The target is flavodoxin from Bacteroidia.

Target sequence: MSNTAIIYGSTTGNTENVANQLAGLLNADLFDASTKPTEALIKYDNLILGTSTWGAGDLQDDWEDFISEIDNANLSEKVVGLFGLGDGCNNGDTFVGGMAQIYNVVKDSDCKIVGSVDIESYEFEESDAVVDGKFIGLALDEENQGDLSEERINKWVEQISKELK

Starting nanobody, numbered sequentially along the chain rather than by an antibody scheme: QVQLVESGGGLVQAGGSLRLSCAASGYLFKAYNMGWFRQAPGKEREGVAAMSSATDRTLYADSVKGRFTISRDKGKNTVYLQMDSLKPEDTATYYCAALSGGARVDRVKQWGQGTQVTVSS

Folding the sequences together gives this model.
Amino acid sequence: MSNTAIIYGSTTGNTENVANQLAGLLNADLFDASTKPTEALIKYDNLILGTSTWGAGDLQDDWEDFISEIDNANLSEKVVGLFGLGDGCNNGDTFVGGMAQIYNVVKDSDCKIVGSVDIESYEFEESDAVVDGKFIGLALDEENQGDLSEERINKWVEQISKELK
Amino acid sequence: QVQLVESGGGLVQAGGSLRLSCAASGYLFKAYNMGWFRQAPGKEREGVAAMSSATDRTLYADSVKGRFTISRDKGKNTVYLQMDSLKPEDTATYYCAALSGGARVDRVKQWGQGTQVTVSS
């Protein structure tokens, strides 16, 4: 049994594919947000929360239902990592906005948020997920920079593995 | 049910002040940036002020900068617009909004019902 849960929301499968990659690298258990996996919020010390971005920077639909459970959860002493998929060309002014919405819900909890990422190699105009000059989690652009995803995922896993319980 | 409910509008003399309030659902208040928009009769709705949920960084339209202040109370899930030194051209219906990014109409996820502000000369 893993100490890490990955909870993801995916409509087109891209976010699910990333979640599967991360699960293999982190030896984590996977949960689809559509199943409302509230027991994972209780049982796991490490939570990796991932979403695509839709519309004008919106959360994926399944996450909109689940986000209130995150808001209500006791996340004390947990380690939380975030990942998000965006499209820097078509939605460059709301890049990875779904990830930012999850961050905004968890940032005032007593959890430790890990895995901030430099923005240097990304191409976008604006992102709510940039705090103090860095992404608050792993940002990925499968549509426009898909060739960079493997390197970004591997670096992020190496980085956060030192901070997970 | 996700709702944004404005209050605090009314009639005020030029040079006066009003404070608008917007009560929001907890997740909506936290997850999205919050902003205020306004629409005068026959005009397009325009952004007035916005506040980042992540950083509390604020943004103001040039026409209100220095006169209006956006703020929030996390304990009450309420965002405010303090409007000082009001001018007749500030007369409009004011809308609270949950949005992504800055105060742009095409970035609004959810609108409030609006509250009328009338500034008489």
């Amino acid at each position: 049994m893993s100490n890490t849960a990955i909870i993801y929301g995916s409509t087109t499968g891209n976010t699910e594919n990333v979640a599967n990659q991360l699960a293999g690298l982190l030896n984590a258990d996977l949960f689809d947000a559509s199943t409302k996996p509230t027991e994972a919020l209780i049982k796991y010390d490490n939570l990796i929360l991932g979403t695509s971005t839709w519309g004008a920077g919106d959360l994926q639909d399944d996450w909109e239902d689940f986000i209130s459970e995150i808001d209500n959860a006791n996340l004390s002493e947990k380690v939380v990592g975030l990942f998000g998929l965006g499209d820097g060309c078509n939605n460059g002014d709301t890049f990875v906005g779904g990830m930012a919405q999850i961050y905004n819900v968890v940032k005032d909890s007593d959890c430790k948020i890990v895995g901030s990422v430099d923005i240097e190699s990304y191409e976008f105009e604006e992102s709510d997920a940039v705090v103090d000059g860095k992404f608050i989690g792993l940002a990925l652009d499968e549509e426009n920079q898909g060739d960079l995803s493997e390197e970004r995922i591997n670096k992020w896993v190496e980085q956060i593995s030192k901070e997970l319980k | 049910q996700v709702q944004l409910v404005e209050s605090g509008g009314g009639l005020v003399q030029a040079g006066g002040s009003l404070r608008l309030s917007c009560a929001a659902s907890g997740y909506l208040f936290k997850a999205y940036n919050m902003g205020w928009f306004r629409q005068a009769p026959g005009k397009e709705r325009e952004g007035v002020a916005a506040m980042s949920s992540a950083t509390d960084r604020t943004l103001y339209a040039d026409s209100v900068k220095g006169r209006f202040t956006i703020s929030r109370d996390k304990g009450k899930n309420t965002v405010y617009l303090q409007m000082d030194s009001l001018k007749p051209e500030d007369t409009a219906t004011y809308y609270c909004a949950a949005l992504s990014g800055g105060a742009r109409v095409d970035r609004v996820k959810q609108w409030g019902q609006g509250t009328q502000v009338t500034v008489s000369s």

Every structure, gain and loss described here was computed, not measured.

The first step changed the binder's Tyr32 to Gln in CDR1 and Asp106 to Leu in CDR3. The tyrosine had rested against the target's Gln101, while the aspartate only grazed target Ala56. Predicted affinity fell far below that of the starting design, which remained the reference. The variant could not be placed reliably on the target. Losing the aromatic ring may have mattered, but so may the new leucine.

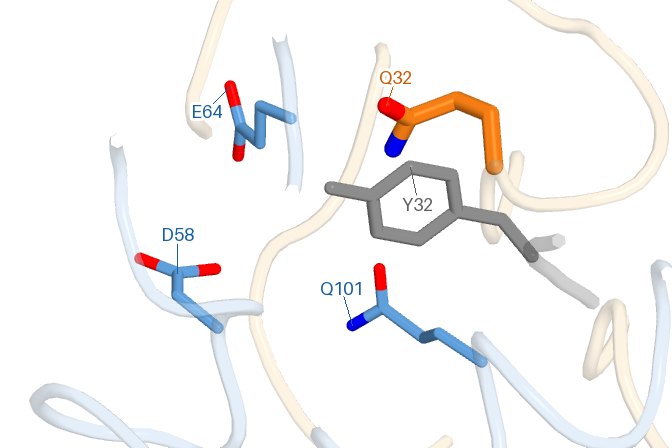
Tyr32 to Gln, with the old side chain gray, the new one orange, and target Asp58, Glu64 and Gln101 blue. Here and below, any dashes link polar atoms that lie close in one sampled model; the text goes by what most predictions agree on, which may be fewer bonds.

The next step changed Tyr27 to Thr in CDR1, Ser53 to Ala in CDR2 and Ser100 to Val in CDR3. On the target, the tyrosine had leaned on Ile67, Ser53 had met Asn104 and made a backbone hydrogen bond to Lys107, and Ser100 had hydrogen-bonded to the Ala56 backbone. With these changes the binder was predicted to bind more tightly, and all were kept in a new reference.

Thr27 now lay against target Ser68, Ala53 preserved the serine's contacts, and Val100 lightly brushed several target residues, including Ala56 and Gly57. The binder's Lys109 gave up its salt bridge with target Glu64 and took over the hydrogen bond to Ala56. The hydroxyls at 53 and 100 thus seemed dispensable, though no single change could be credited.

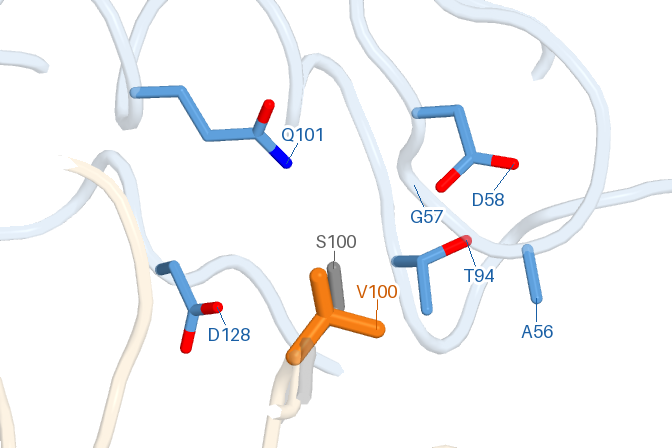
Ser100 to Val, with target Ala56, Gly57, Thr94, Gln101 and Asp128.

Asn33 to Tyr in CDR1 came with Ala53 back to Ser. The asparagine had hydrogen-bonded to target Asp128, and the alanine had sat against target Asn104. The pair greatly weakened the predicted interaction and was dropped. No dependable complex emerged. Since serine had served at 53 in the starting design, suspicion fell on the tyrosine, probably too long to reproduce asparagine's hydrogen bond.

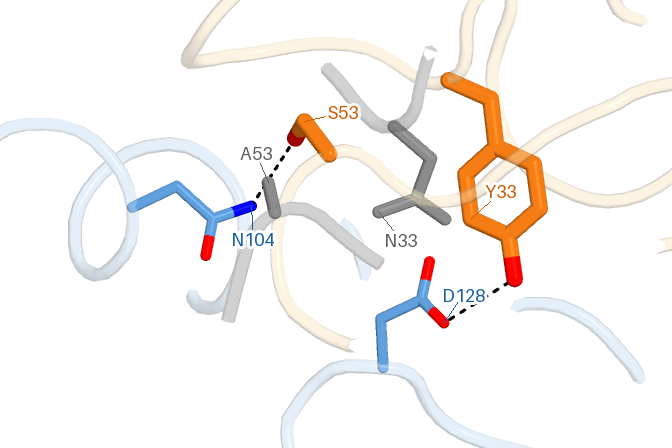
Ala53 to Ser and Asn33 to Tyr, with target Asn104 and Asp128.

Ala54 to Glu in CDR2 was then paired with Val100 to Arg. The alanine had packed against target Tyr103, with a backbone hydrogen bond to target Asn104, and the valine had made only glancing contacts. Computed affinity dropped steeply, and the reference stood. The binding position became uncertain. Both sites may have been too cramped for long, charged side chains, and the glutamate may also have been repelled by target Asp128.

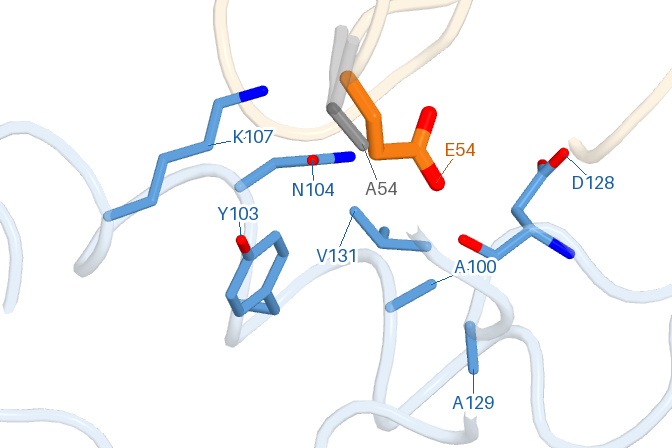
Ala54 to Glu, with target Tyr103, Asn104, Lys107 and Asp128.

Another step changed Tyr32 to Thr and Ala54 to Gln, replacing the residues that lay against target Gln101 and Tyr103, respectively. With these, the binder was expected to bind less tightly, and neither was kept.

Thr32 hardly reached Gln101. Gln54 touched target Asn104, Asp128 and Val131, but the Tyr103 packing and the backbone hydrogen bond were gone. The binder's Thr55 lost target Val131, and its Lys109 moved from target Ala56 and Asp58 to Glu64 and Gln101. The longer side chain at 54 may have pushed CDR2 out of its close fit.

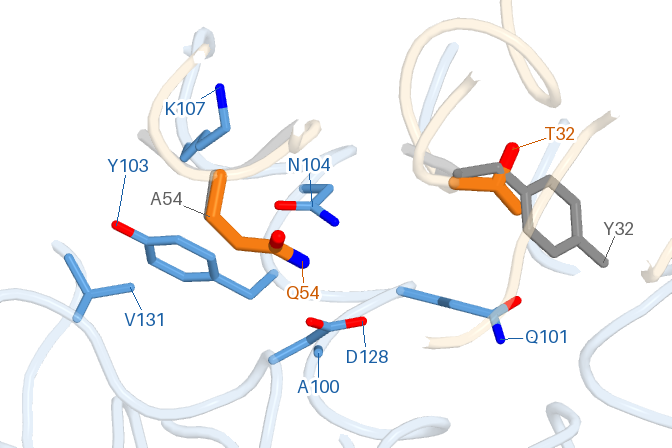
Ala54 to Gln and Tyr32 to Thr, with target Gln101, Tyr103, Asn104, Asp128 and Val131.

Tyr32 to His was combined with Arg104 to Leu in CDR3. The tyrosine had covered target Gln101, and the arginine had formed a salt bridge with target Asp93. This weakened the modelled interaction, so the reference was retained. His32 only skimmed Gln101, Leu104 found no lasting partner, and the binder's Lys109 again left target Ala56 for Glu64. The smaller ring and the missing charge could each have contributed.

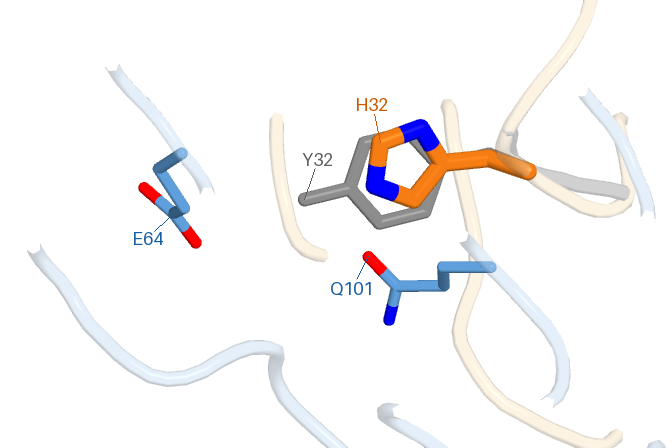
Tyr32 to His, with target Glu64 and Gln101.

Next came Leu28 to Glu in CDR1 and Arg107 to Glu in CDR3. The leucine had packed against target Ile67, while the arginine had lain along target Ala56 and Thr94 and paired with Asp93. Predicted affinity fell sharply, and both changes were discarded. No convincing arrangement was found. Plausibly, one carboxylate spoiled a hydrophobic contact while the other turned attraction to Asp93 into repulsion.

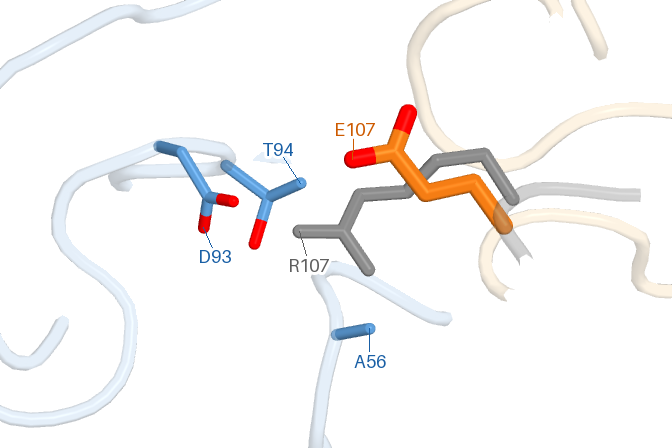
Arg107 to Glu, with target Ala56, Asp93 and Thr94.

Ala31 to His in CDR1 went in with Ala53 to Gln. Ala31 had touched target Gln101 and made a backbone hydrogen bond to target Asn104, and Ala53 had contacted target Asn104 and Lys107. With both changes, the binder appeared in the prediction to bind far less tightly and was set aside. It had no settled placement. Backbone hydrogen bonds need a close approach, which larger side chains probably obstructed.

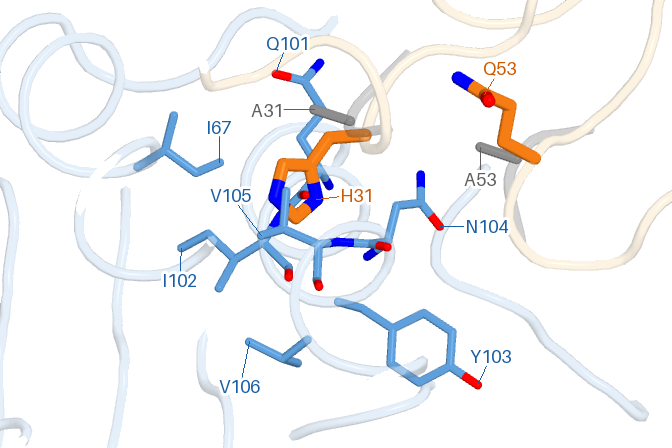
Ala31 to His and Ala53 to Gln, laid onto the earlier design's pose, with target Ile67, Gln101, Asn104 and Val105.

The following step changed Ala54 to Phe and Arg107 to Phe, at the contacts with target Tyr103 and Asp93, respectively. The modelled interaction was much weaker, leaving the reference in place. The complex was too uncertain to read contacts from. A phenyl ring cannot form a salt bridge, and at 54 it may have found no room despite the aromatic neighbour.

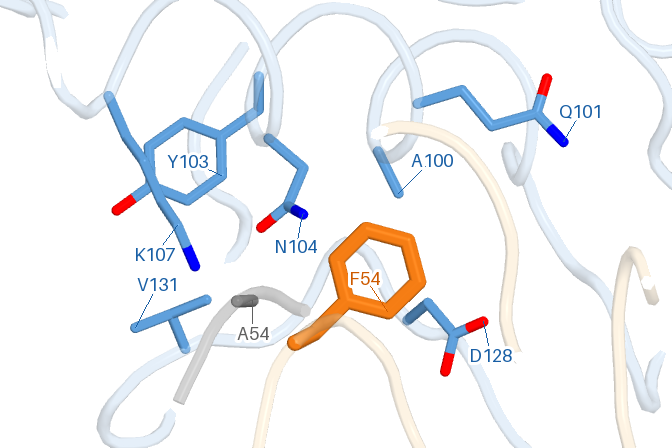
Ala54 to Phe, with target Tyr103, Asn104, Lys107 and Val131.

Ala53 to Gln returned, now with Gly101 to Ser in CDR3. The alanine had fitted against target Asn104, and the glycine had made a backbone hydrogen bond to target Asp128. Expected affinity dropped a long way, and the pair was rejected. Again no clear binding mode emerged. Glutamine at 53 was shared with an earlier loss, suggesting crowding, though the CDR3 backbone may also have needed glycine's freedom.

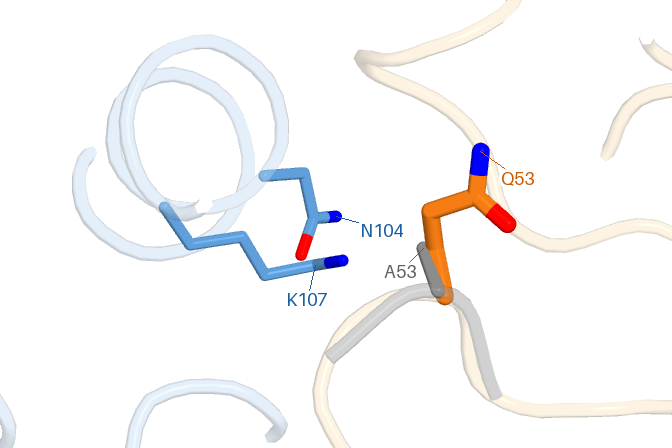
Ala53 to Gln, with target Asn104 and Lys107.

Within CDR1, Thr27 to Arg was paired with Lys30 to His. The threonine had touched target Ser68, while the lysine had lain against target Asp71 and Val105, forming a salt bridge with the aspartate. With these changes, predicted binding was far looser, and the reference held. Arg27 merely brushed target Glu64, Ile67 and Asp71, and His30 offered Asp71 only a hydrogen bond. A nearby positive charge apparently could not replace a well-placed lysine.

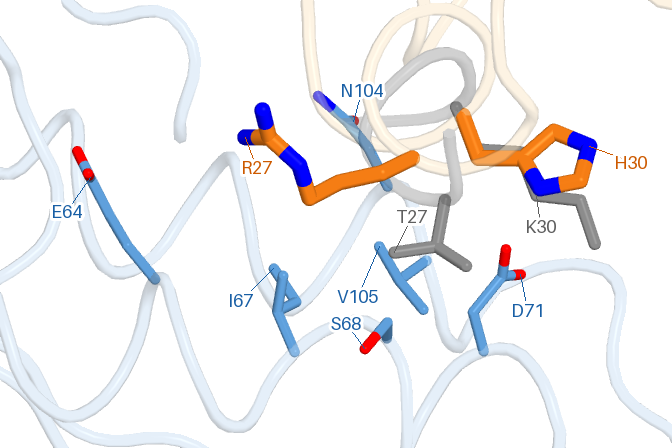
Lys30 to His and Thr27 to Arg, with target Glu64, Ile67, Ser68 and Asp71.

Tyr32 to Arg and Ala53 to Leu then altered the side chains resting on target Gln101 and Asn104, respectively. They severely weakened the computed interaction and were not kept. The binder could not be positioned with confidence. Arginine lacks tyrosine's broad ring, and leucine, like glutamine, may have been too big for 53, pointing to size more than polarity there.

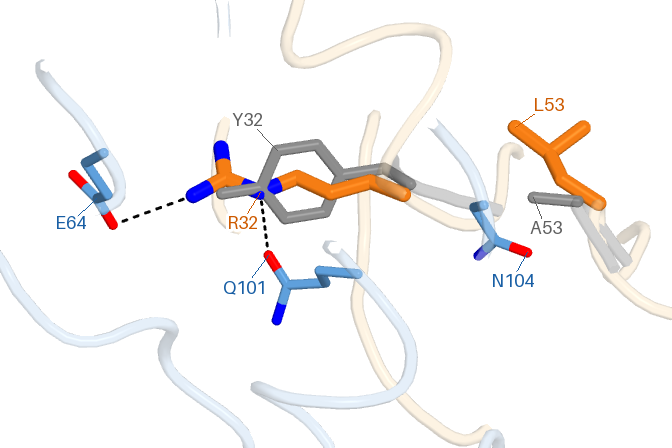
Tyr32 to Arg and Ala53 to Leu, with target Glu64, Gln101 and Asn104.

The next step changed Thr58 to Ala in CDR2 and Gly102 to Arg in CDR3. Neither old residue had a persistent contact with the target. Predicted affinity rose, and this variant became the reference. Ala58 still made no steady contact, but Arg102 packed against target Glu126 and formed a salt bridge with it. Reaching an extra acidic residue from an unengaged position was the likeliest source of the gain, although the arginine was not tested alone.

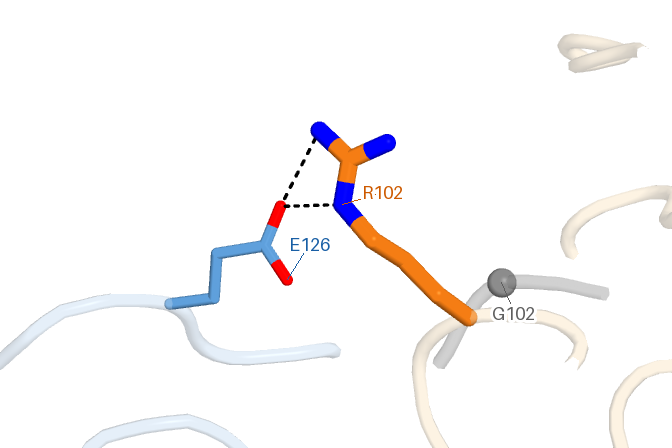
Gly102 to Arg, with target Glu126.

Thr27 to Ser was then combined with Arg107 to Glu. In this reference the threonine hydrogen-bonded to target Asp71, and the arginine still met target Ala56, Thr94 and Asp93. With the pair, the binder was expected to bind less tightly, and both were dropped. Ser27 lay against target Ser68 instead, while Glu107 sat close to the like-charged Asp93. Repulsion in place of a salt bridge probably explained much of the loss.

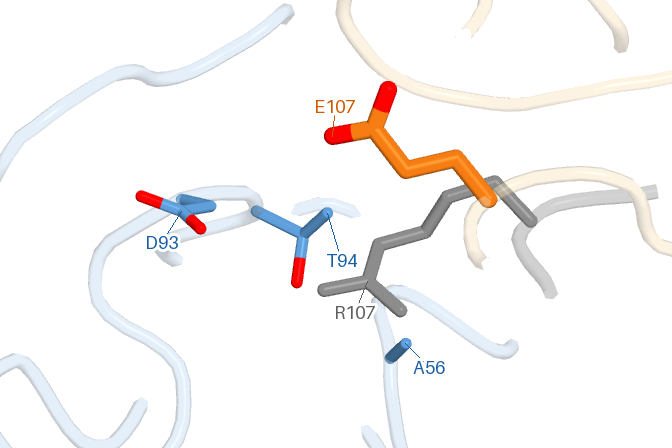
Arg107 to Glu, with target Ala56, Asp93 and Thr94.

In CDR2, Ser52 to Leu came with Arg57 to Glu, at positions that had no regular target partner. These strengthened the predicted interaction and were carried into a new reference. Neither new side chain engaged the target steadily, so the contacts did not explain the gain. An indirect effect on the loop's shape was possible.

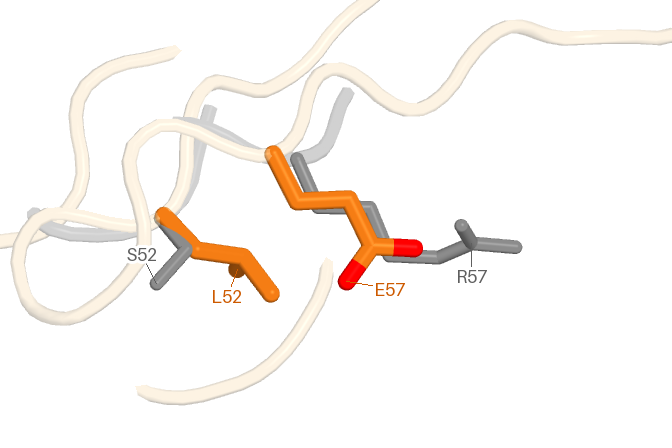
Ser52 to Leu and Arg57 to Glu, with no target residue close enough to be drawn.

Ala31 to Arg, Thr55 to Val in CDR2 and Arg107 to Asp were made together. On the target, the alanine had made its backbone hydrogen bond to Asn104, the threonine had touched Val131, and the arginine had engaged Ala56 and Asp93. Modelled affinity fell heavily, and none was retained. No trustworthy complex resulted. Bulk at 31 and reversed charge at 107 were both plausible causes, masking any effect of the valine.

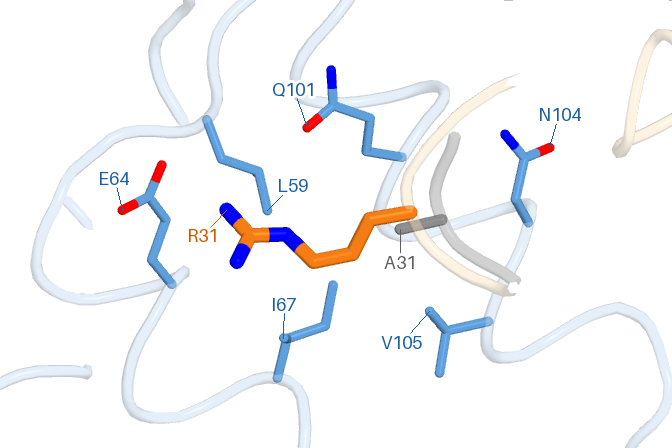
Ala31 to Arg, laid onto the earlier design's pose, with target Glu64, Ile67, Gln101 and Asn104.

Another step changed Lys30 to Asn, Ala31 to Ser and Arg107 to Thr. The lysine and arginine had formed salt bridges with target Asp71 and Asp93, respectively, and the alanine's backbone had bonded to target Asn104. With these changes, computed binding was much weaker, and the reference stayed. The binder adopted a different pose, with Asn30 unengaged, Ser31 grazing target Asn17 and Asn20, and Thr107 grazing target Leu30. Removing the charged anchors probably released it from its site.

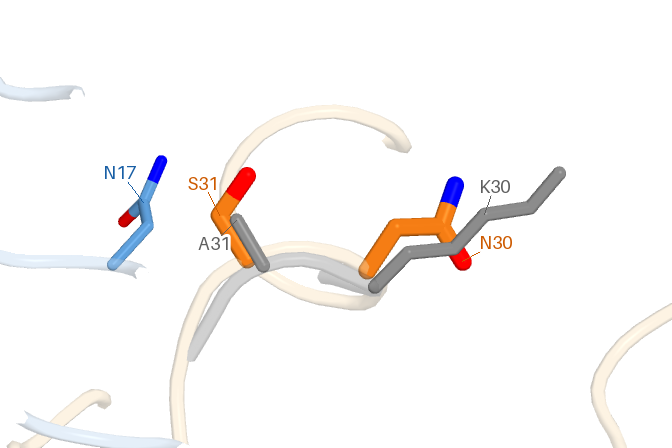
Ala31 to Ser and Lys30 to Asn, with the old binder laid onto the new pose and target Asn17 drawn.

In CDR3, Val100 to Ser was paired with Gly101 to Tyr. The valine had come to rest against target Gly57, and the glycine had kept its backbone hydrogen bond to target Asp128. The changes greatly weakened the predicted interaction and were discarded. The binder's placement was again unresolved. Serine had been tolerated at 100 in the starting design, so a bulky ring in place of glycine was the likelier cause.

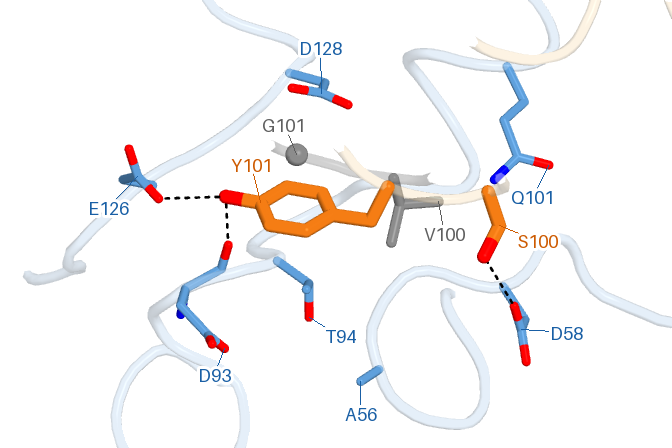
Gly101 to Tyr and Val100 to Ser, with target Ala56, Asp93, Gln101, Glu126 and Asp128.

The best design overall carried Tyr27 to Thr, Ser52 to Leu, Ser53 to Ala, Arg57 to Glu, Thr58 to Ala, Ser100 to Val and Gly102 to Arg. It was predicted to bind far better than the start, with a confidently modelled interface.

Final sequence: QVQLVESGGGLVQAGGSLRLSCAASGTLFKAYNMGWFRQAPGKEREGVAAMLAATDEALYADSVKGRFTISRDKGKNTVYLQMDSLKPEDTATYYCAALVGRARVDRVKQWGQGTQVTVSS

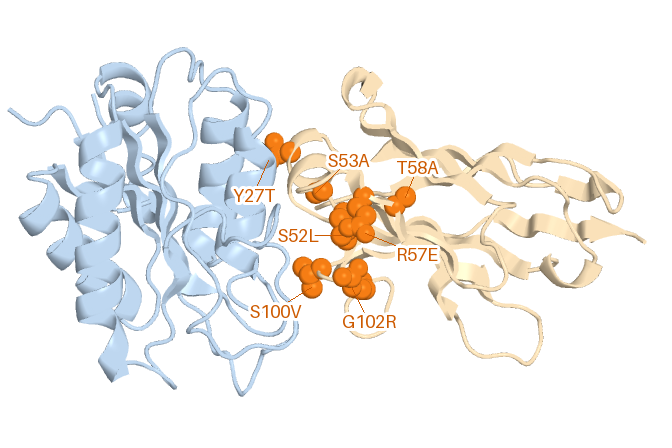
The whole final complex, with the target pale blue, the binder pale orange and the side chains that differ from the start as orange spheres.

On this flavodoxin, the predictions favored long, positive side chains aimed at particular carboxylates. The binder's Lys30 paired with target Asp71, its Arg104 and Arg107 with target Asp93, its Arg102 with target Glu126, its Lys109 with target Asp58, and its framework Lys74 with target Asp108. Positive charge was not a general recipe, since a gain also accompanied Arg57 to Glu, away from the contacts.

Where the backbones approached closely, the predictions favored small residues: binder Ala31, Ala53 and Ala54 against the target helix bearing Tyr103, Asn104 and Lys107, and binder Gly101 at target Asp128. They also favored Tyr32's ring on target Gln101, Asn33's short amide at target Asp128, and compact side chains at binder positions 27, 55 and 100, against target Ile67, Val131 and Gly57, respectively.

The things to avoid, by these predictions, were bulk at binder positions 31, 33, 53, 54 and 101, replacement of Tyr32, and loss or reversal of charge at 30, 104 and 107. Because changes always came in groups, these preferences remain inferences, best supported at 32, 53, 54 and 107, where several different substitutions pointed the same way.